Mutating a helical minibinder against a bacterial response regulator

The target was a response regulator from Verrucomicrobiota, or possibly one domain of it: MRVLVADDDRDMAAALADCVQACGHEVVDTVTSGGLAVIQSFARHAPDAVLLDILMPRCNGLTVCHALLSRAPKTRVIFISGSVDRVHPFVESCGSVACLSKPVSLIELRAALDAPAE

Its site combined several helices with adjoining loops. The starting binder had two helices: NIEELLDKMFERYMKKYEILKEKGDEEKIEKLLAKAKRHSKRQAKKWLAYVENGEPLEFDFDD

Modelled complex:
């Protein structure tokens, strides 16, 4: 799959990109600058999946997720959070999306990226 | 600074959820989650209009 990575921590974004590549997928962009930049990169690259830190400053991951899915409802959105229990009830409003806990394991990321589409 | 205002609103939703969860008030929890969804979908339309059409970016407070 072609994957967009969004995390404001440049080292974390690079690490996630390496993990995506290790899973056998392509990273089309890494976005560290906010939610509007995520939407702009999505429009430019049309990725199959987005790996999104929901609490990234200036991102508002819920708003971003709804924006992406309204344009491309088959896009796989995978949320990354250090506070999964706090964000999970809100994430469900976006439908059947995955939410992974930081630190992200390669096994969990591969499972999320390789899960069959419905 | 609009994005920062949205961050503060989402944090307020999460804090309210935690309080209601401790009280076990499932009806108010359901209403809170529905409100957050509506607000996020409304803001998503405005952000898309900005990115796609160059329309002014507006912050829409949930009244």
């Amino acid at each position: 799959m072609r994957v967009l990575v969004a995390d404001d921590d440049r080292d974390m974004a690079a690490a996630l990109a390496d993990c995506v590549q290790a899973c056998g997928h392509e990273v089309v962009d890494t976005v560290t600058s906010g939610g509007l930049a995520v939407i702009q990169s999505f429009a430019r690259h049309a990725p199959d999946a987005v790996l999104l830190d929901i609490l990234m400053p200036r991102c508002n991951g819920l708003t971003v997720c709804h924006a992406l899915l309204s344009r491309a409802p088959k896009t796989r959105v995978i949320f990354i959070s250090g506070s999964v229990d706090r964000v999970h009830p809100f994430v469900e409003s976006c439908g059947s999306v995955a939410c992974l806990s930081k630190p992200v394991s390669l096994i969990e990321l591969r499972a999320a990226l390789d899960a069959p589409a419905e | 600074n609009i994005e920062e205002l949205l961050d503060k609103m989402f944090e307020r939703y999460m804090k309210k959820y935690e309080i209601l969860k401790e009280k076990g008030d499932e009806e108010k929890i359901e209403k809170l989650l529905a409100k957050a969804k509506r607000h996020s979908k409304r803001q998503a339309k405005k952000w898309l209009a900005y990115v796609e059409n160059g329309e002014p970016l507006e912050f829409d407070f949930d009244d």

The binder's first helix lay against target Leu55, Arg58, Arg86 and Phe90, and its second ran from Phe90 past target Thr63 and Ala67 to Leu36. All structures and binding effects described here were computed, not measured.

The first variant put lysine in place of Leu6, tyrosine in place of Asp7 and phenylalanine in place of Tyr17. Neither it nor the starting design was predicted to bind better. Tyr7 traded a hydrogen bond to the backbone of target Arg58 for packing along that loop, while binder Glu11 lost its salt bridge to target Arg86. Gains and losses may have cancelled, and the start remained the working design.

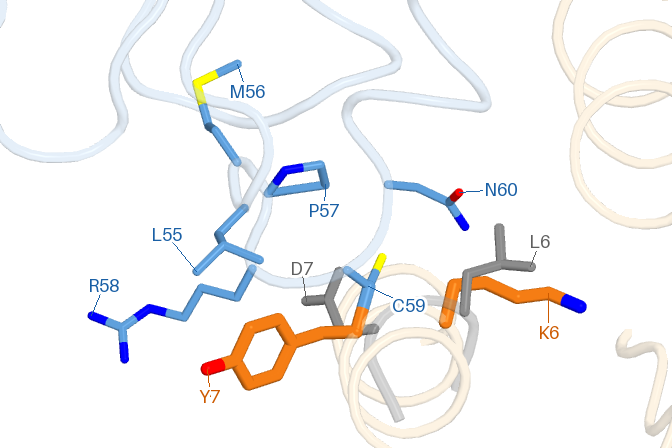
Tyrosine in place of Asp7 and lysine in place of Leu6 near target Arg58 and Asn60, with old side chains gray, new ones orange and target residues blue. Throughout, dashed lines are the polar contacts of just the one model drawn; the text follows the consensus of the predictions, so the two can differ.

Arginine in place of Lys41, isoleucine in place of Gln43 and leucine in place of Ala44 brought a large predicted regression. No reliable complex emerged. Ala44 had nestled against target Thr63, His66 and Ala67, where leucine may not have fitted.

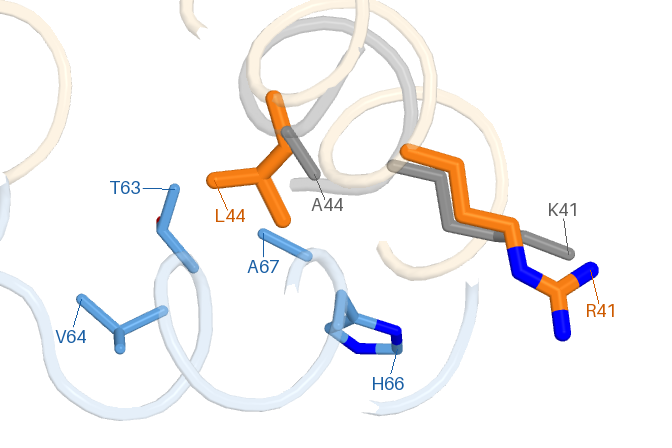
Leucine in place of Ala44 and arginine in place of Lys41 near target Thr63, His66 and Ala67.

With lysine in place of both Met9 and Glu26, and aspartate in place of Ser40, predicted affinity came out about even. The lysines made no lasting contact. Asp40 gained hydrogen bonds to target Asn60 and Thr63, perhaps offset by contacts lost at target Arg86.

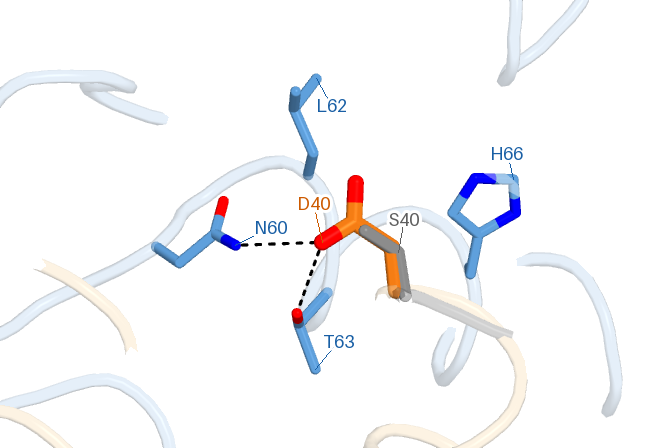
Aspartate in place of Ser40 near target Asn60, Leu62 and Thr63.

When leucine in place of Glu3, histidine in place of Glu52 and asparagine in place of Leu57 were modeled, the complex was destabilized. Its geometry was uncertain, but removing glutamates beside target Arg58 and Arg71 plausibly cost electrostatic attraction.

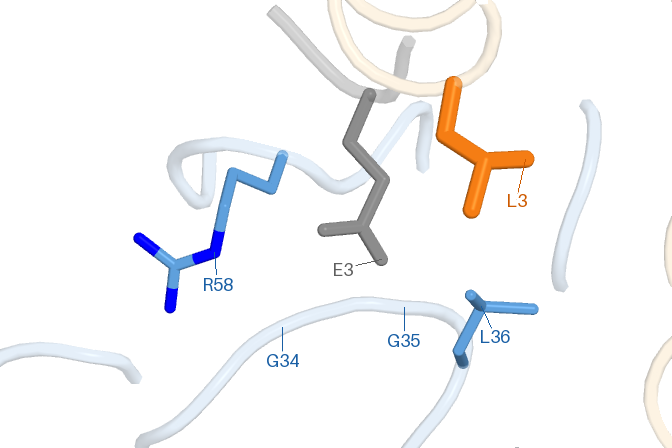
Leucine in place of Glu3 near target Leu36 and Arg58.

A variant carrying phenylalanine in place of Tyr13 and glycine in place of Lys28 roughly matched the working design in predicted binding. Either ring rested on target Phe90, suggesting that the hydroxyl was dispensable, and binder position 28 lay outside the interface.

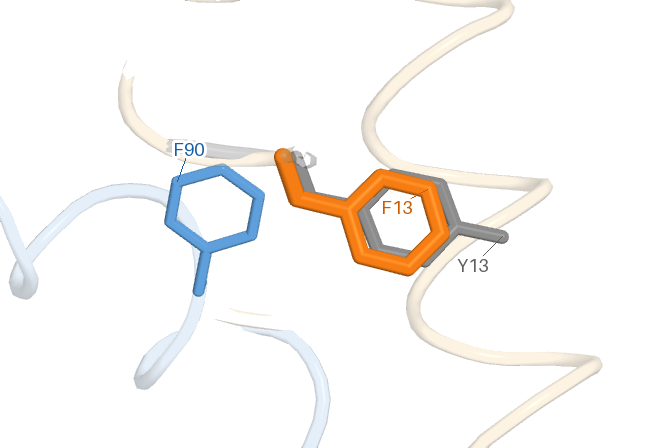
Phenylalanine in place of Tyr13 beside target Phe90.

Isoleucine in place of Leu6 with serine in place of Met14 was expected to lose on binding. Methionine had covered target Leu55, Arg86 and Phe90, and serine, which only grazed the latter two, was probably too short. The salt bridge from binder Glu11 also disappeared.

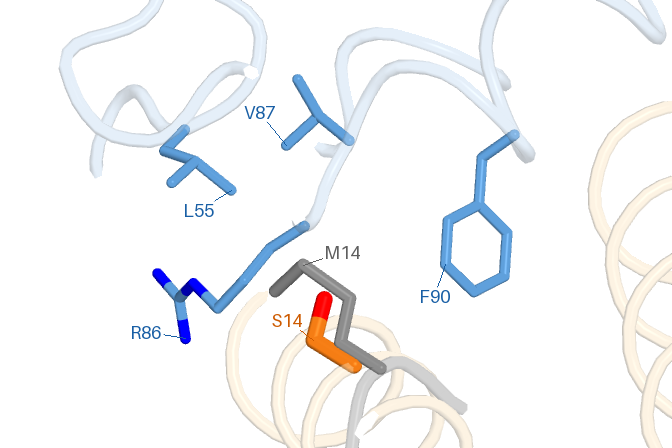
Serine in place of Met14 near target Leu55, Arg86 and Phe90.

With alanine in place of Tyr13 and phenylalanine in place of His39, the variant was the better predicted binder and became the working design. Ala13 still touched target Phe90, Phe39 made no persistent contact, and binder Trp47 now reached target Cys59. Less bulk may have let the helices settle differently, although neither mutation was tested alone.

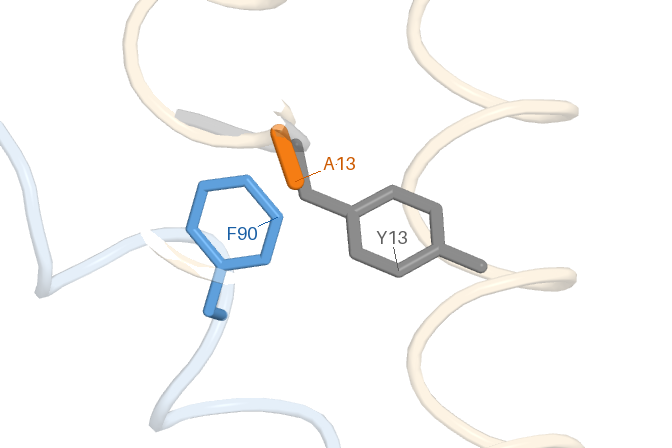
Alanine in place of Tyr13 beside target Phe90.

Arginine in place of Leu6 with glutamate in place of Met14 was a predicted step backward. Glu14 merely brushed target Val87 and Phe90, and binder Glu3 and Asp7 lost contacts with target Arg58. A carboxylate probably suited this largely nonpolar patch poorly, despite target Arg86 nearby.

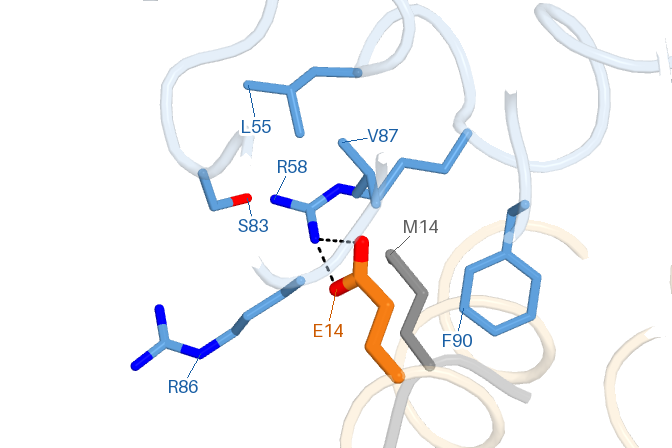
Glutamate in place of Met14 near target Leu55, Arg86, Val87 and Phe90.

With proline in place of Ile2, serine in place of Ala36 and asparagine in place of Gln43, computed affinity came out ahead, and all three were kept. Their own contacts explained little: Pro2 stayed clear, Ser36 remained on target Phe90 and Asn43 drew back from target Thr63. The gain may have come from new hydrogen bonds involving backbone atoms, joining binder Leu6 and Asp7 to target Asn60 and Cys59, respectively.

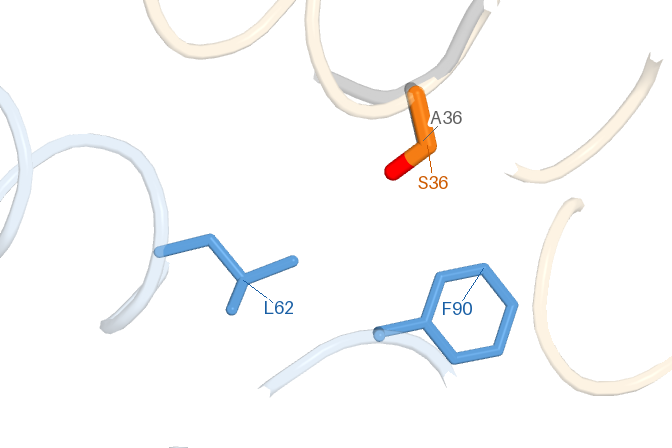
Serine in place of Ala36 near target Leu62 and Phe90.

Phenylalanine in place of Glu11 and histidine in place of Tyr17 stabilized the modeled complex, and both entered the working design. Phe11 exchanged the salt bridge with target Arg86 for nonpolar contact with target Leu55, while His17 kept a ring against target Pro89 and Phe90. Either could have supplied the benefit.

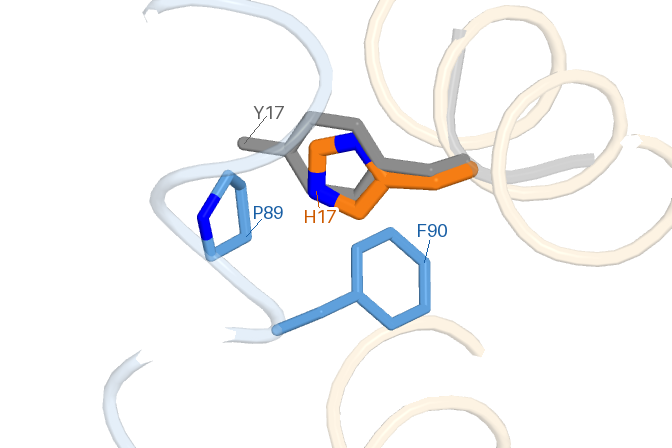
Histidine in place of Tyr17 near target Pro89 and Phe90.

A variant with isoleucine in place of Ala13, glutamine in place of Leu33 and isoleucine in place of Tyr50 fell far short of the working design in predicted binding. Both isoleucines kept their positions' contacts, but polar Gln33 scarcely reached target Pro89 and Phe90, and binder Phe10 slipped off target Asn60 and Phe90. Poorer cover around Phe90 was a likely cause.

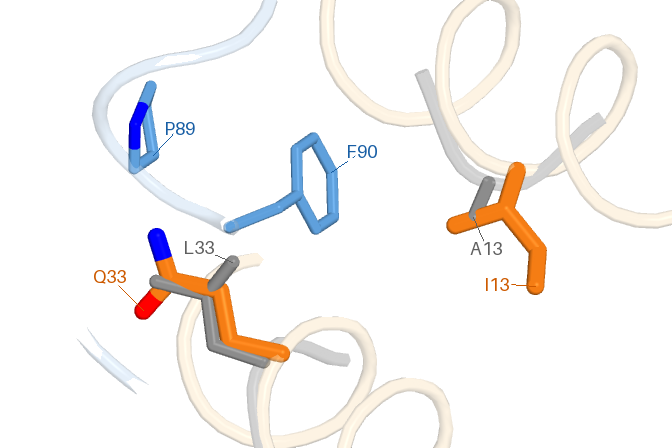
Glutamine in place of Leu33 and isoleucine in place of Ala13 near target Pro89 and Phe90.

Alanine in place of both Asp7 and Trp47 was predicted to lose heavily, and the binder could not be placed with confidence. Asp7 had hydrogen-bonded to the backbone of target Arg58 and Cys59, and Trp47 had spanned a surface including target Leu36, Ile39 and Thr63. Methyl groups presumably replaced neither interaction.

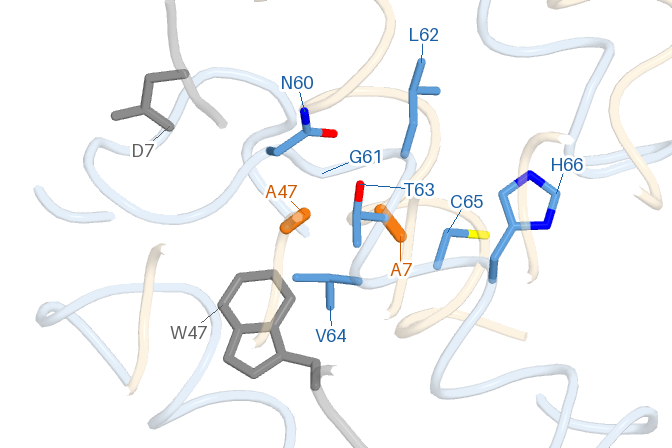
Alanine in place of Trp47 and Asp7, laid onto the earlier design's pose, with target Asn60, Thr63 and Val64.

Between the working design and a variant with glutamate in place of both Phe11 and Leu48, the working design was by far the better predicted binder. Glu11 regained its bridge to target Arg86, but Glu48 kept only target Ala67 and lost Arg71. An opposite charge apparently could not replace leucine's packing against that arginine.

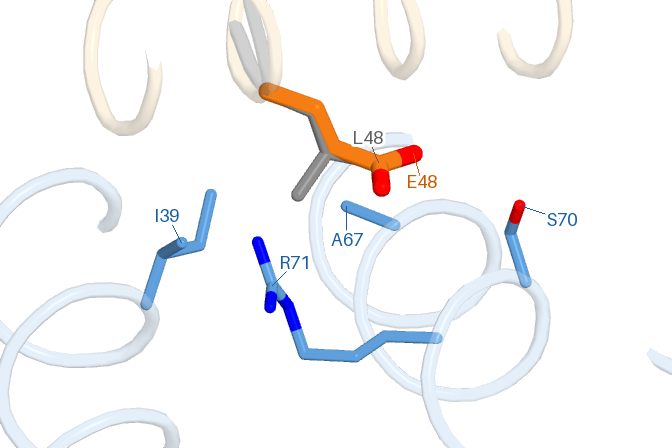
Glutamate in place of Leu48 near target Ala67 and Arg71.

Glutamate in place of Phe11, tryptophan in place of Met14 and threonine in place of Asn43 gave a severe predicted regression. With no dependable structure the cause was unclear, though a rigid indole may have crowded the space that flexible methionine had filled.

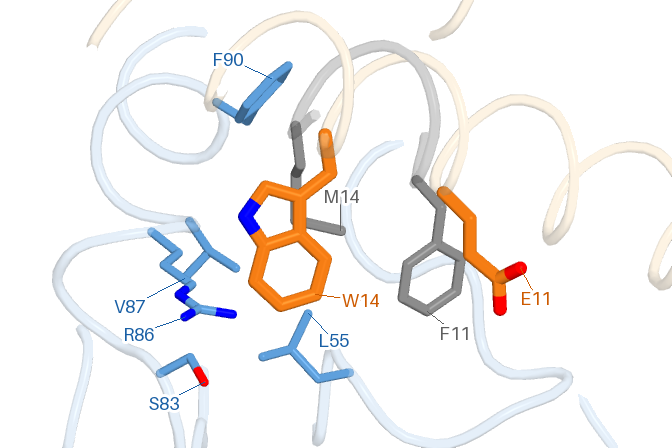
Tryptophan in place of Met14 and glutamate in place of Phe11 near target Leu55, Arg86 and Phe90.

With isoleucine in place of His17 and histidine in place of Ala44, predicted affinity came out far behind. The binding arrangement was unresolved. Bulk at binder position 44 was again suspect, but losing the ring against target Pro89 and Phe90 could also have mattered.

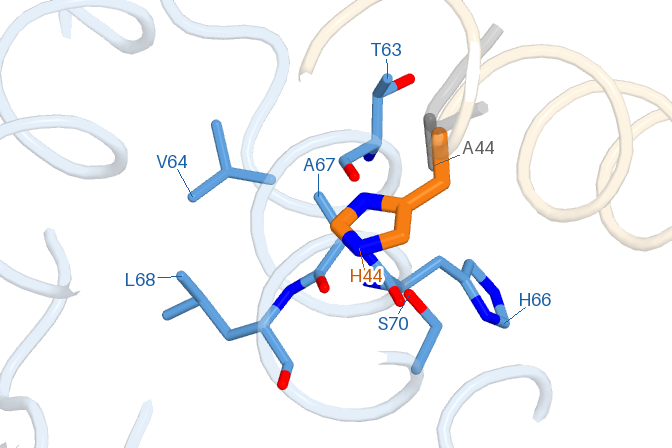
Histidine in place of Ala44, laid onto the earlier design's pose, near target Thr63, His66 and Ala67.

Aspartate in place of Glu3, valine in place of Leu32 and isoleucine in place of Leu33 greatly destabilized the modeled complex. Asp3 stayed on target Arg58, though binder Glu4 lost its packing there, and target Phe90 gained Val32 but lost residue 33. These modest shifts hardly explained so large a drop; all three replacements also favor helices less, which may have contributed.

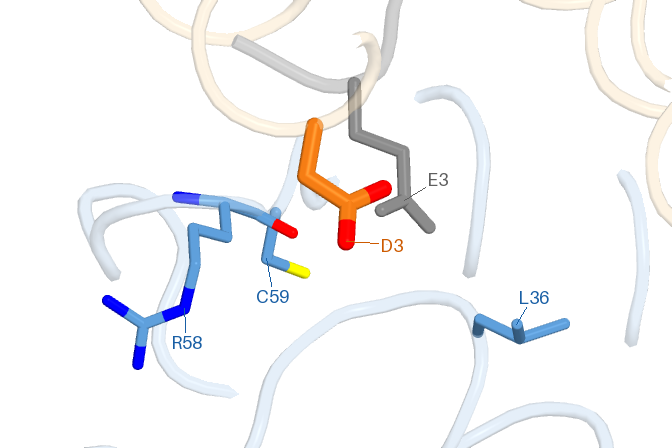
Aspartate in place of Glu3 near target Leu36 and Arg58.

A variant carrying isoleucine in place of both Leu6 and Tyr50, and tyrosine in place of Leu48, badly underperformed the working design in predicted binding. No trustworthy complex was obtained. The old residues had met target Asn60, Leu36, Ala67 and Arg71, so altered shape could have spoiled the fit at several points.

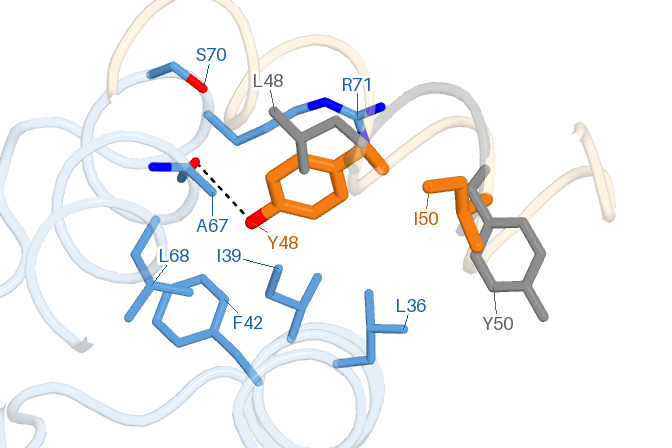
Tyrosine in place of Leu48 and isoleucine in place of Tyr50 near target Leu36, Ala67 and Arg71.

Alanine in place of both Asp7 and Trp47, together with glutamate in place of Phe11, was predicted to win on binding, and this variant became the working design. The alanines only skimmed the target, but Glu11 restored the bridge to target Arg86. Binder Glu3 gained hydrogen bonds to the backbone of target Gly35 and Leu36, perhaps using room vacated by tryptophan. The same alanines had fared very poorly alongside Phe11, so Glu11 made the difference in this setting.

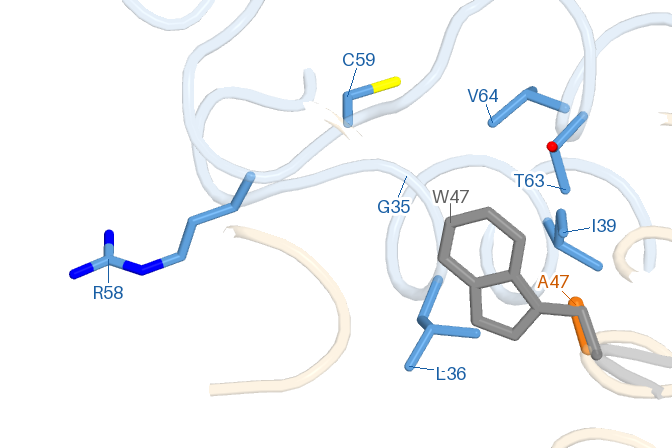
Alanine in place of Trp47 near target Gly35, Leu36, Ile39 and Thr63.

Leucine in place of Ala13 with valine in place of Glu52 left the working design the better predicted binder. Leu13 still met target Phe90, but Val52 could not form the salt bridge to target Arg71. Binder Glu4 and Leu6 also lost polar links to target Arg58 and Asn60, probably adding to the cost.

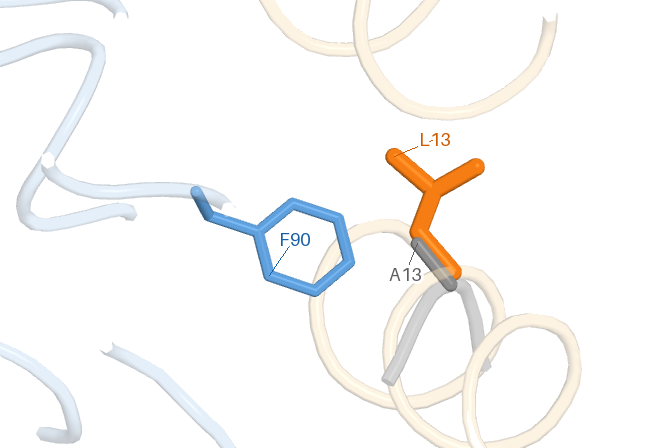
Leucine in place of Ala13 beside target Phe90.

The best design overall carried Pro2, Ala7, Ala13, His17, Ser36, Phe39, Asn43 and Ala47, with Glu11 restored. Its interface was modeled confidently, and it was predicted to bind far better than the start: NPEELLAKMFERAMKKHEILKEKGDEEKIEKLLAKSKRFSKRNAKKALAYVENGEPLEFDFDD

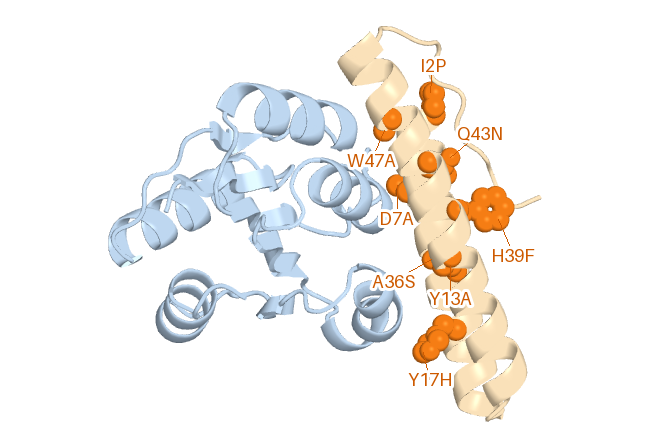
The whole final complex, with the target pale blue, the binder pale orange and side chains that differ from the start as orange spheres.

The predictions favored nonpolar cover over target Leu55, Pro89 and Phe90, supplied by binder Phe10, a flexible Met14 and Leu33, with a small Ala13 and a ring at position 17. Along the second helix they favored a small Ala44 against target Thr63, His66 and Ala67, an aliphatic Leu48 beside it, and Tyr50 on target Leu36. Around these, binder glutamates paired with target arginines: Glu4 with Arg58, Glu11 and Glu18 with Arg86, and Glu52 with Arg71. Removing binder Asp7 and Trp47 was favored only with Glu11 present, in a complex where Glu3 bonded to the target backbone.

The predictions argued against bulk at binder position 44, a short, charged or oversized replacement for Met14, substitution of Leu33 or Leu48, and loss of Glu3 or Glu52. Because the mutations came in groups, each of these preferences remained an inference.